Scientist: The target is a phosphotyrosine protein phosphatase I domain-containing protein from the Microgenomates group: MRMESGHEAEDFRKKSVLAVCWAGTDRSQYIAEELNRRNYFATSAGVLKNNNHAVSNYVTPADLSNVGIVVFASIHERNVFCKDEKLKAIVKKNGIEVRVLNITESDKDRAHNYGKVEELKAEISKQLDCIGLKDLTNQ

The starting binder is an antibody Fv: VH: EVQLVESGGGLVQPGGSLRLSCAASGFSIRSAYMHWVRQAPGKGLEWVASISPGGSNTYYADSVKGRFTISADTSKNTAYLQMNSLRAEDTAVYYCARTKAGMEFDYWGQGTLVTVSS VL: DIQMTQSPSSLSASVGDRVTITCRASQSISSFLAWYQQKPGKAPKLLIYSASSLQSGVPSRFSGSRSGTDFTLTISSLQPEDFATYYCQQHRSFPFTFGQGTKVEIK

Modelled complex:
Amino acid sequence: MRMESGHEAEDFRKKSVLAVCWAGTDRSQYIAEELNRRNYFATSAGVLKNNNHAVSNYVTPADLSNVGIVVFASIHERNVFCKDEKLKAIVKKNGIEVRVLNITESDKDRAHNYGKVEELKAEISKQLDCIGLKDLTNQ
Amino acid sequence: EVQLVESGGGLVQPGGSLRLSCAASGFSIRSAYMHWVRQAPGKGLEWVASISPGGSNTYYADSVKGRFTISADTSKNTAYLQMNSLRAEDTAVYYCARTKAGMEFDYWGQGTLVTVSS
Amino acid sequence: DIQMTQSPSSLSASVGDRVTITCRASQSISSFLAWYQQKPGKAPKLLIYSASSLQSGVPSRFSGSRSGTDFTLTISSLQPEDFATYYCQQHRSFPFTFGQGTKVEIK
Repeated sequence: MRMESGHEAEDFRKKSVLAVCWAGTDRSQYIAEELNRRNYFATSAGVLKNNNHAVSNYVTPADLSNVGIVVFASIHERNVFCKDEKLKAIVKKNGIEVRVLNITESDKDRAHNYGKVEELKAEISKQLDCIGLKDLTNQ
Repeated sequence: EVQLVESGGGLVQPGGSLRLSCAASGFSIRSAYMHWVRQAPGKGLEWVASISPGGSNTYYADSVKGRFTISADTSKNTAYLQMNSLRAEDTAVYYCARTKAGMEFDYWGQGTLVTVSS
Repeated sequence: DIQMTQSPSSLSASVGDRVTITCRASQSISSFLAWYQQKPGKAPKLLIYSASSLQSGVPSRFSGSRSGTDFTLTISSLQPEDFATYYCQQHRSFPFTFGQGTKVEIK
């Protein structure tokens, strides 16, 4: 064990990621899947509390335990998330890094409507590189 | 309401095979890790296998590596455990469970019994 | 692999007693520890996550604490529905490992 004291736990935390979009059913799942391909431990959630027509994937305090990074699909989701004072306080208390992509609901809708999901996934991969969440597979 | 329902357990001879299913409702298995945890009669809990959201990564206990395969079918919202080359020591109740980002098993199924004996 | 040593293996207690169960990790696991309750014939139920955080719907008489690699589950005033087996579990790294369990019985 070469790293000092409490930093081993923080190194694991930096591999643990919560991806967040509106409903937690599309954009954040694509983001989490790509992060898992990059050898992170990633899952997905949404900021929509009540979804009468779909399976709920609303973000909870437990989702934020032991993660080091939250990645929002777009600024819209980050803004909605930050209105929940309990979740915001947990992010601050645990020192969770916040990252924001620019993958909108409109981007998702176009990809789905025109059969271009692979192009959306490629854009997600490009944007993850841009925000420094590099592929960990060969490290 | 989150629910996990296991099925596929039964009596099997040593060397045999079984496939367990874990049908999920109330959430999408694409958003969570899915796990199998087993409990031999009168014994404690033993983690068996895990699969990441989207299926990119699978993890196995040493005791089952090479014999068991975890998989998921997101269209059926169901996780599976294919068990081959079964041994008497694989006799247990098999639970499926999920975790979100915290890696705590926050929901468990009811379990399905696998008995391996001659 | 990270070994979880749980003690005691069983205890007898009366309703109203304060009950303490401990787990020791064989190496640092930070706060990546959960506590579960299991009643006979039932699946385990998450009580405590992140070593000390109370899961939603769990009574406040349950608490968890950490001192280095030593973790404690405390039931401040044991109730009839608390007679069960309790497990700790580390989730710092694969393979995930559980303590051996502590059976809490009626005296």

How does it sit?

Colleague: Call the heavy chain HC and the light chain LC, each numbered sequentially. HC Arg30 and HC Lys100 form salt bridges with target Glu33 and Asp63, respectively. The second HC loop lies against the helix bearing target Asn36, while HC Tyr33, HC Met103 and LC Phe94 gather around target Phe41. LC Phe32 rests on target Phe12, Arg13 and Asn66. All the structures and effects we discuss are model predictions, untested by experiment.

Scientist: What happens with valine in place of HC Phe27 and glutamate in place of HC Gly102?

Colleague: Computed binding goes down sharply. Originally, HC Phe27 grazes target Val55 and HC Gly102 grazes target Asn66, but the variant has no reliable placement. Glutamate might crowd the interface or repel nearby target Asp63, though either mutation could be responsible.

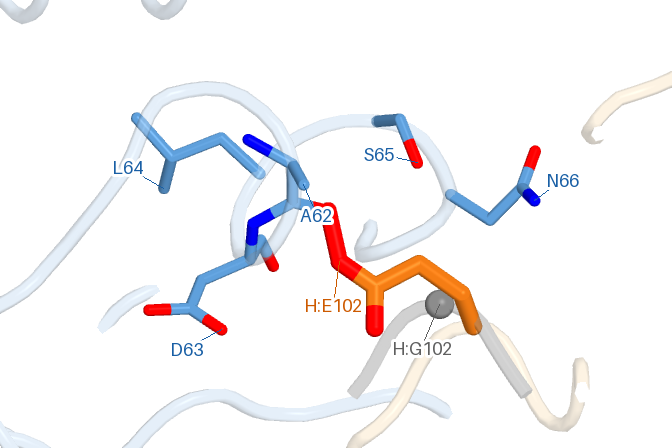
Glutamate in place of HC Gly102 near target Asp63 and Asn66, with old side chains gray, new ones orange and target residues blue. In every panel, a dashed line is a polar contact in that particular model; some don't hold up in repeat predictions, and the text doesn't count them.

Scientist: And tryptophan in place of both HC Phe27 and LC Phe32?

Colleague: The predicted effect is positive, making this the current lead. LC Trp32 keeps the contacts with target Phe12, Arg13 and Asn66 and adds a hydrogen bond to Asn66, which phenylalanine's ring cannot donate. HC Trp27 only brushes target Val55 and Ser56, while HC Met103 gains contact with target Phe12. The new bond is a plausible cause, but neither mutation is tried alone.

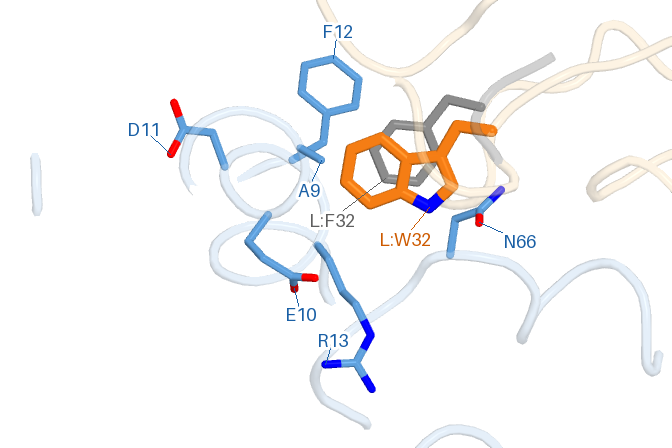
Tryptophan in place of LC Phe32, beside target Phe12, Arg13 and Asn66.

Scientist: What about isoleucine in place of LC Tyr49, in the framework?

Colleague: Computed binding is essentially unchanged, so the current lead stays. Tyrosine lies against target Ala62 and Ser65, whereas isoleucine hardly reaches Ser65. LC His91 picks up contact with target Asn66, which may compensate.

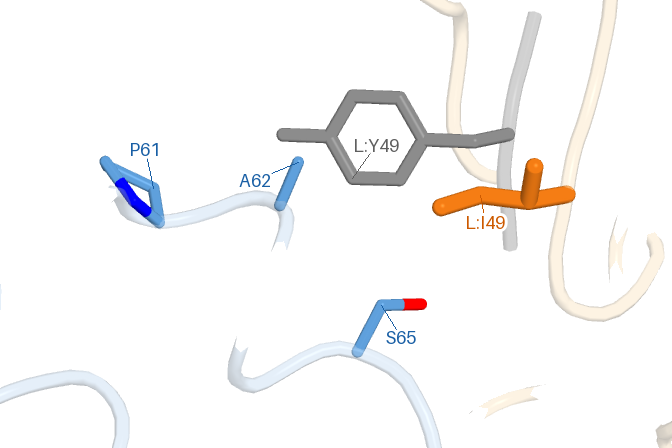
Isoleucine in place of LC Tyr49, near target Ala62 and Ser65.

Scientist: How does threonine in place of HC Pro53 fare?

Colleague: Its predicted effect is negative. Threonine retains proline's backbone hydrogen bond to target Asn36 and its packing on target Thr43, even adding bonds to target Asn36 and the backbone of Ala42. The contacts don't explain the decline; perhaps proline's ring holds the loop in a useful shape.

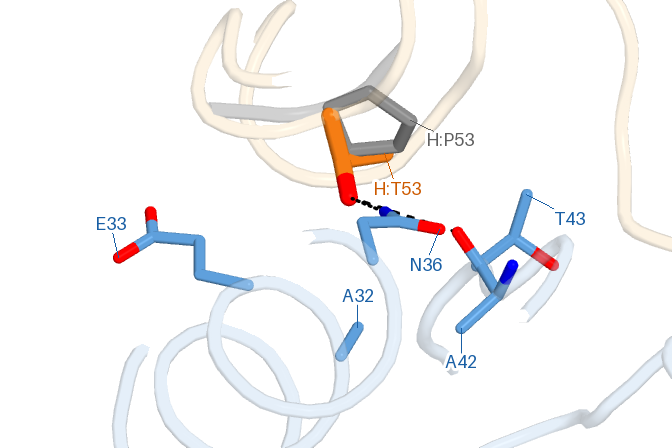
Threonine in place of HC Pro53, among target Asn36, Ala42 and Thr43.

Scientist: And asparagine in place of LC Ser50?

Colleague: Computed binding goes up, and this design becomes the current lead, keeping both tryptophans. Serine lightly touches target Ser65 and Asn66, and asparagine skims only Ser65. A neutral amide is reasonable beside these polar residues, but the contacts offer no clear reason for the gain.

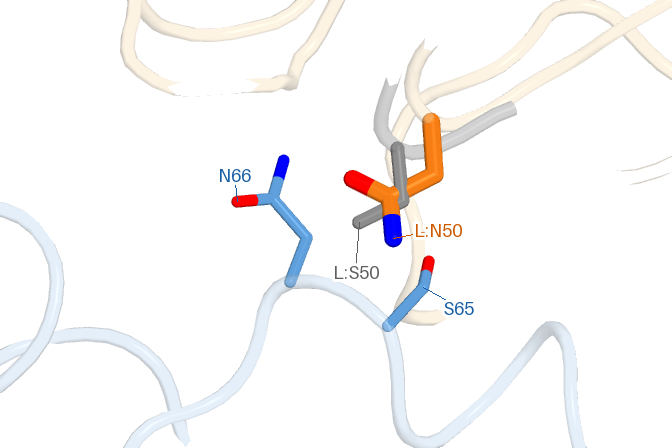
Asparagine in place of LC Ser50, near target Ser65 and Asn66.

Scientist: Suppose we put leucine in place of HC Lys100 and arginine in place of LC Trp32?

Colleague: The predicted effect is strongly negative, with no dependable pose to inspect. Leucine cannot supply lysine's salt bridge to target Asp63 or its hydrogen bond to target Asn57. Arginine would bring positive charge where tryptophan lies against target Arg13. Either could hurt.

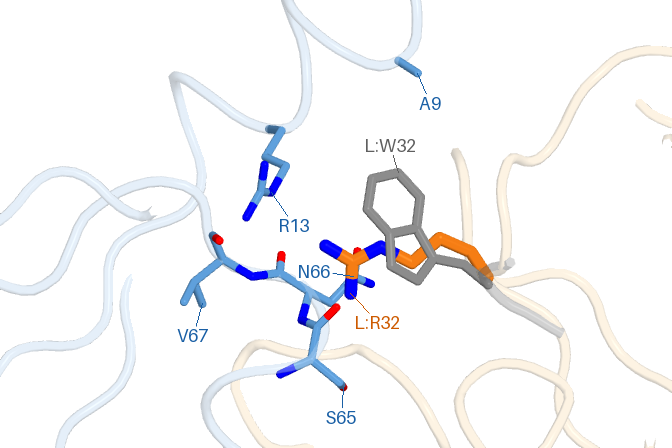
Arginine in place of LC Trp32, overlaid on the earlier design's pose near target Arg13 and Asn66.

Scientist: What does serine in place of HC Arg30 do?

Colleague: Computed binding goes down steeply. Serine still touches target Gln29, but arginine's hydrogen bond to it disappears, along with the salt bridge to target Glu33. This helix seems to need a long, positively charged partner.

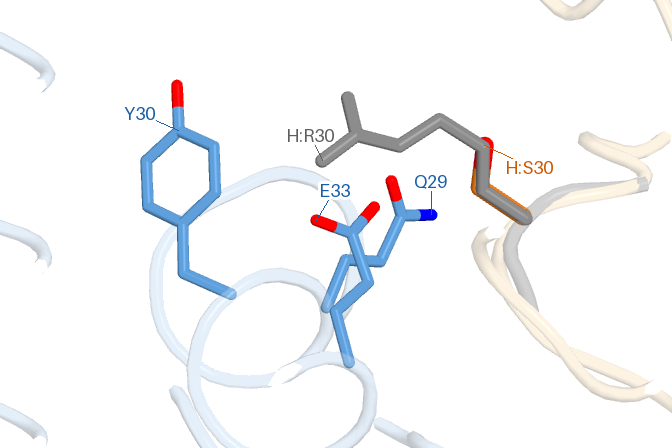
Serine in place of HC Arg30, facing target Gln29 and Glu33.

Scientist: And phenylalanine in place of HC Asn57?

Colleague: That has a large negative predicted effect. In the current lead, asparagine only skirts target Asn36, Asn39 and Tyr40. Phenylalanine presses against target Asn36 and Arg37, while HC Pro53 and HC Ser56 lose their hold on that asparagine. Despite some new contacts elsewhere, the ring appears to displace its neighbors.

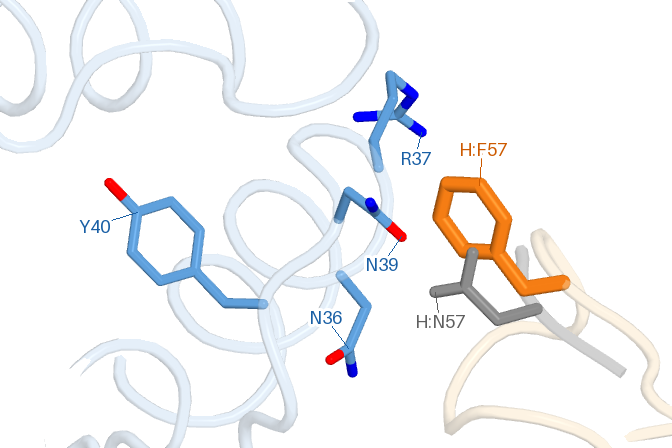
Phenylalanine in place of HC Asn57, beside target Asn36 and Arg37.

Scientist: What about aspartate in place of HC Gly54?

Colleague: Down goes computed binding. Glycine scarcely meets target Glu33; aspartate sits against it and hydrogen-bonds to target Asn36. However, HC Pro53 and HC Ser56 again lose their Asn36 contacts. A side chain here may disturb the loop, and this one also brings like charges together.

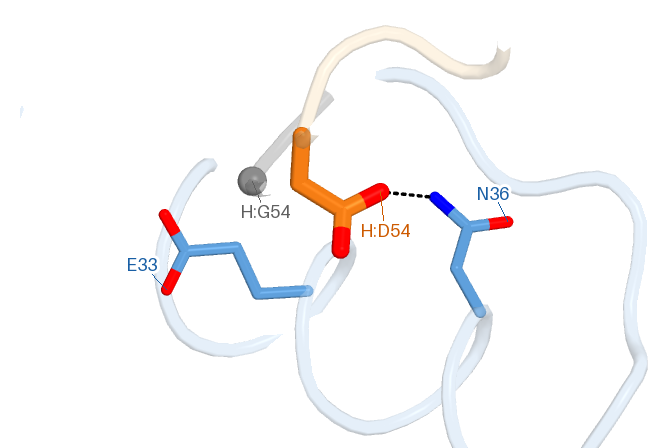
Aspartate in place of HC Gly54, near target Glu33 and Asn36.

Scientist: How about aspartate in place of both HC Ala32 and LC Asn50?

Colleague: The predicted effect is negative. Like the residues they replace, both make only glancing contact, HC Asp32 with target Thr43 and Ser44, and LC Asp50 with target Ser65 and Asn66. HC Ser31 gains hydrogen bonds, but HC Ala101 leaves target Asp63. Unpaired charges may be costly to shield from water, though neither mutation can be singled out.

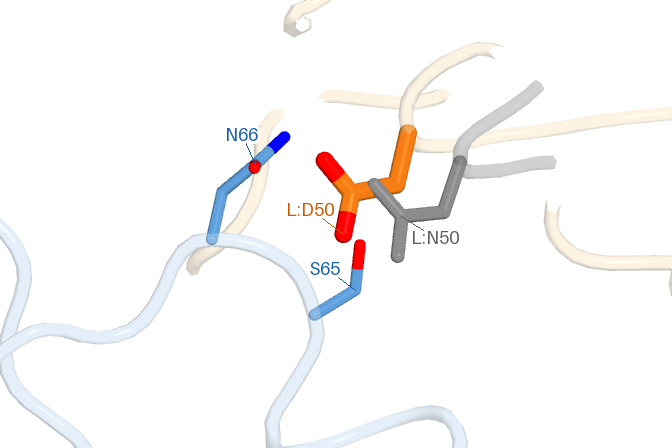
Aspartate in place of LC Asn50, near target Ser65 and Asn66.

Scientist: And tyrosine in place of HC Ser31?

Colleague: Computed binding goes down a long way. Serine sits lightly among target Gln29, Thr43, Ser44 and Asn57. Tyrosine leans on target Thr25 and Asn57, and the binder shifts. HC Arg30 finds other hydrogen bonds but loses its salt bridge to target Glu33, and HC Pro53 loses its bond to target Asn36. The ring is probably too bulky.

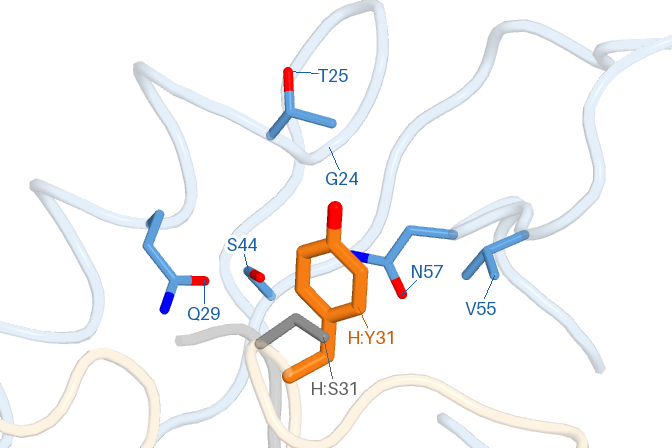
Tyrosine in place of HC Ser31, near target Thr25, Gln29 and Asn57.

Scientist: What comes of asparagine in place of HC Gly54 with aspartate in place of LC Trp32?

Colleague: Together they have a strongly negative predicted effect. HC Asn54 bonds to the backbone of target Glu33, yet the neighboring contacts with target Asn36 vanish, as they do with aspartate at HC position 54. LC Asp32 forms a salt bridge with target Arg13, but approaches negatively charged target Asp11 and gives up tryptophan's grip on target Asn66. Both mutations may contribute.

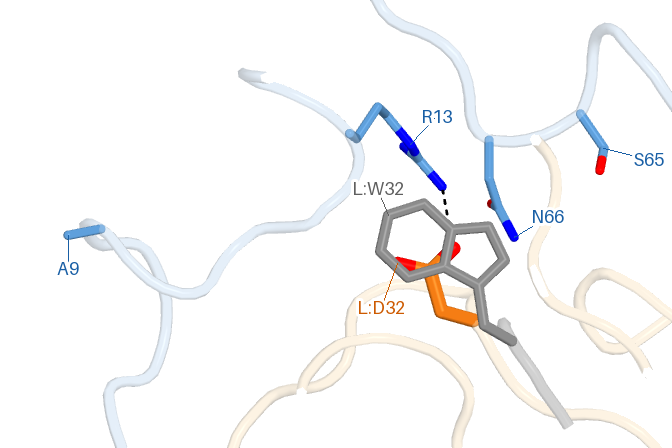
Aspartate in place of LC Trp32, near target Arg13 and Asn66.

Scientist: And threonine in place of HC Arg30 with asparagine in place of LC Arg92?

Colleague: Computed binding goes down markedly. Threonine preserves packing and hydrogen bonding with target Gln29, but cannot form the salt bridge to target Glu33. LC Asn92 makes a backbone hydrogen bond with target Phe12, which arginine only brushes. The result echoes serine at HC position 30, pointing to the missing salt bridge, although the LC mutation may matter too.

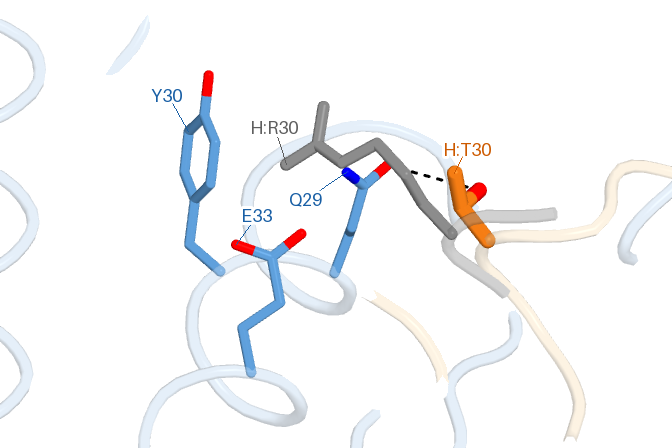
Threonine in place of HC Arg30, facing target Gln29 and Glu33.

Scientist: What about glycine in place of HC Pro53?

Colleague: Here the predicted effect is negative. The backbone bond to target Asn36 and the packing on target Thr43 give way to faint contact with target Glu33 and Asn36, although HC Ser31 gains hydrogen bonds. Glycine and threonine both allow more backbone motion than proline, supporting the idea that rigidity helps.

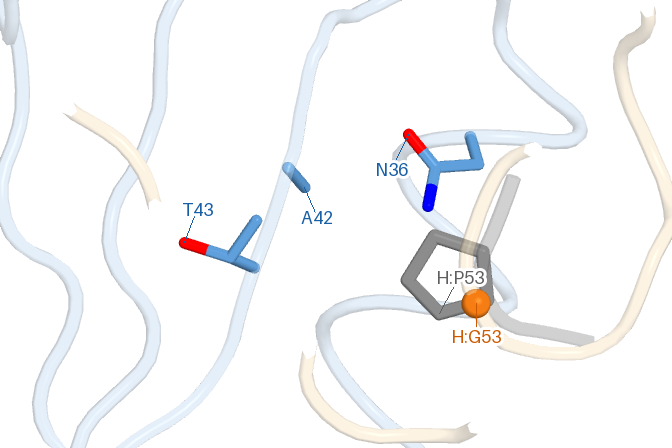
Glycine in place of HC Pro53, near target Asn36 and Thr43.

Scientist: And tyrosine in place of HC Lys100?

Colleague: Computed binding goes down heavily. Tyrosine still hydrogen-bonds to target Asn57 and lies against target Thr43 and Asp63, but the salt bridge is gone, as is the contact between HC Ala101 and target Asp63. Packing apparently cannot substitute for positive charge here.

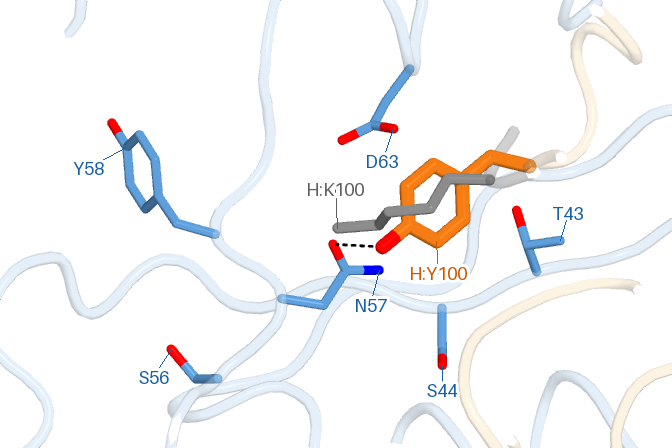
Tyrosine in place of HC Lys100, among target Thr43, Asn57 and Asp63.

Scientist: How does glycine in place of HC Ser31 turn out?

Colleague: The predicted effect is large and negative. Serine's light contacts are replaced by a backbone hydrogen bond with target Ser44. Elsewhere some contacts form, but HC Pro53 and HC Ser56 let go of target Asn36, and HC Lys100 loses its bond to target Asn57. Taken with tyrosine, this suggests that serine offers a small side chain without glycine's looseness.

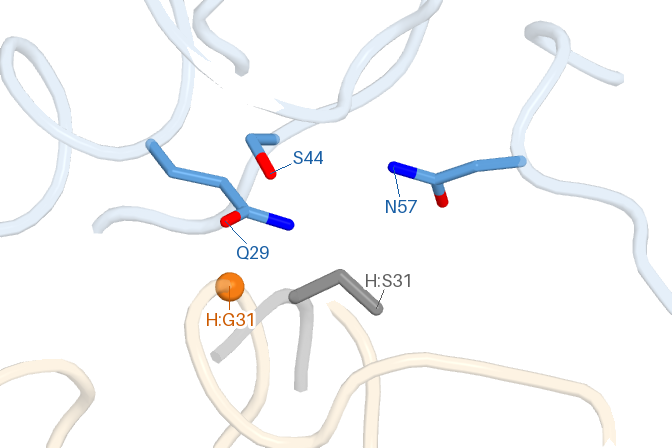
Glycine in place of HC Ser31, near target Gln29, Ser44 and Asn57.

Scientist: And arginine in place of HC Lys100?

Colleague: Computed binding goes up, giving a new current lead. Arginine keeps the salt bridge to target Asp63 and the hydrogen bond to target Asn57. It also packs against that aspartate and bonds to the backbone of target Tyr58. Its broad guanidinium group likely helps by reaching more partners while retaining the charge.

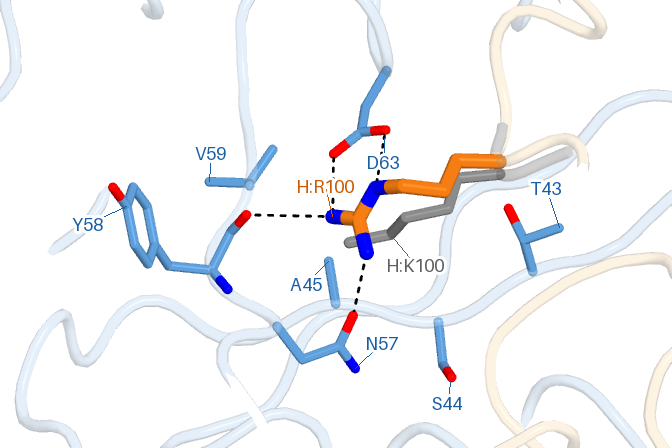
Arginine in place of HC Lys100, among target Asn57, Tyr58 and Asp63.

Scientist: Which design is best overall?

Colleague: That last one, with a confidently modelled interface and predicted binding far above the start. It carries tryptophan in place of HC Phe27 and LC Phe32, asparagine in place of LC Ser50, and arginine in place of HC Lys100.

Its sequence is: VH: EVQLVESGGGLVQPGGSLRLSCAASGWSIRSAYMHWVRQAPGKGLEWVASISPGGSNTYYADSVKGRFTISADTSKNTAYLQMNSLRAEDTAVYYCARTRAGMEFDYWGQGTLVTVSS VL: DIQMTQSPSSLSASVGDRVTITCRASQSISSWLAWYQQKPGKAPKLLIYNASSLQSGVPSRFSGSRSGTDFTLTISSLQPEDFATYYCQQHRSFPFTFGQGTKVEIK

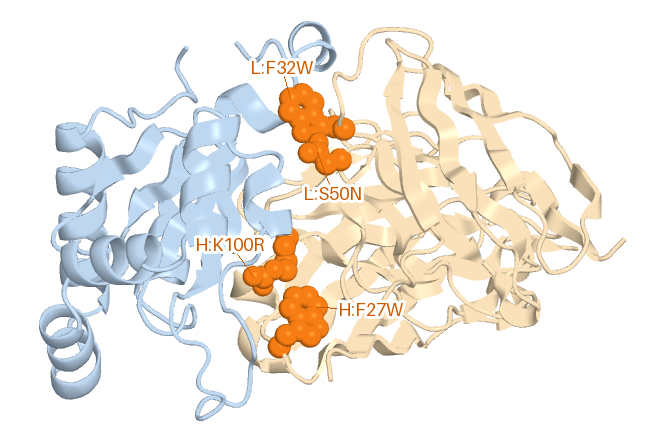
The whole final complex, with the target pale blue, the binder pale orange and side chains that differ from the start as orange spheres.

Scientist: So what does this target want from a binder?

Colleague: The predictions favor long, positive side chains at HC positions 30 and 100, arginine in particular, to pair with target Glu33 and Asp63 and hydrogen-bond nearby. They favor keeping HC Ser31, HC Pro53, HC Gly54 and HC Asn57, which seem to preserve the fit around target Asn36.

Tryptophan at LC position 32 appears suited to target Arg13 and Asn66, though its benefit is seen only alongside HC Trp27. Neutral asparagine is favored at LC position 50, while LC position 49 tolerates isoleucine. In the final model, HC Tyr33, HC Tyr59, HC Met103, LC Phe94 and LC Phe96 cover target Phe12 and Phe41, suggesting that this patch suits aromatic and hydrophobic partners, although none of these is varied.

The predictions argue against removing either HC charge, putting bulky rings at HC positions 31 or 57, and loosening the loops with glycine. Every design that introduces an acidic residue also has weaker computed binding, though most carry a second mutation. Above all, avoid buying a new contact at the expense of those already holding target Glu33, Asn36 and Asp63.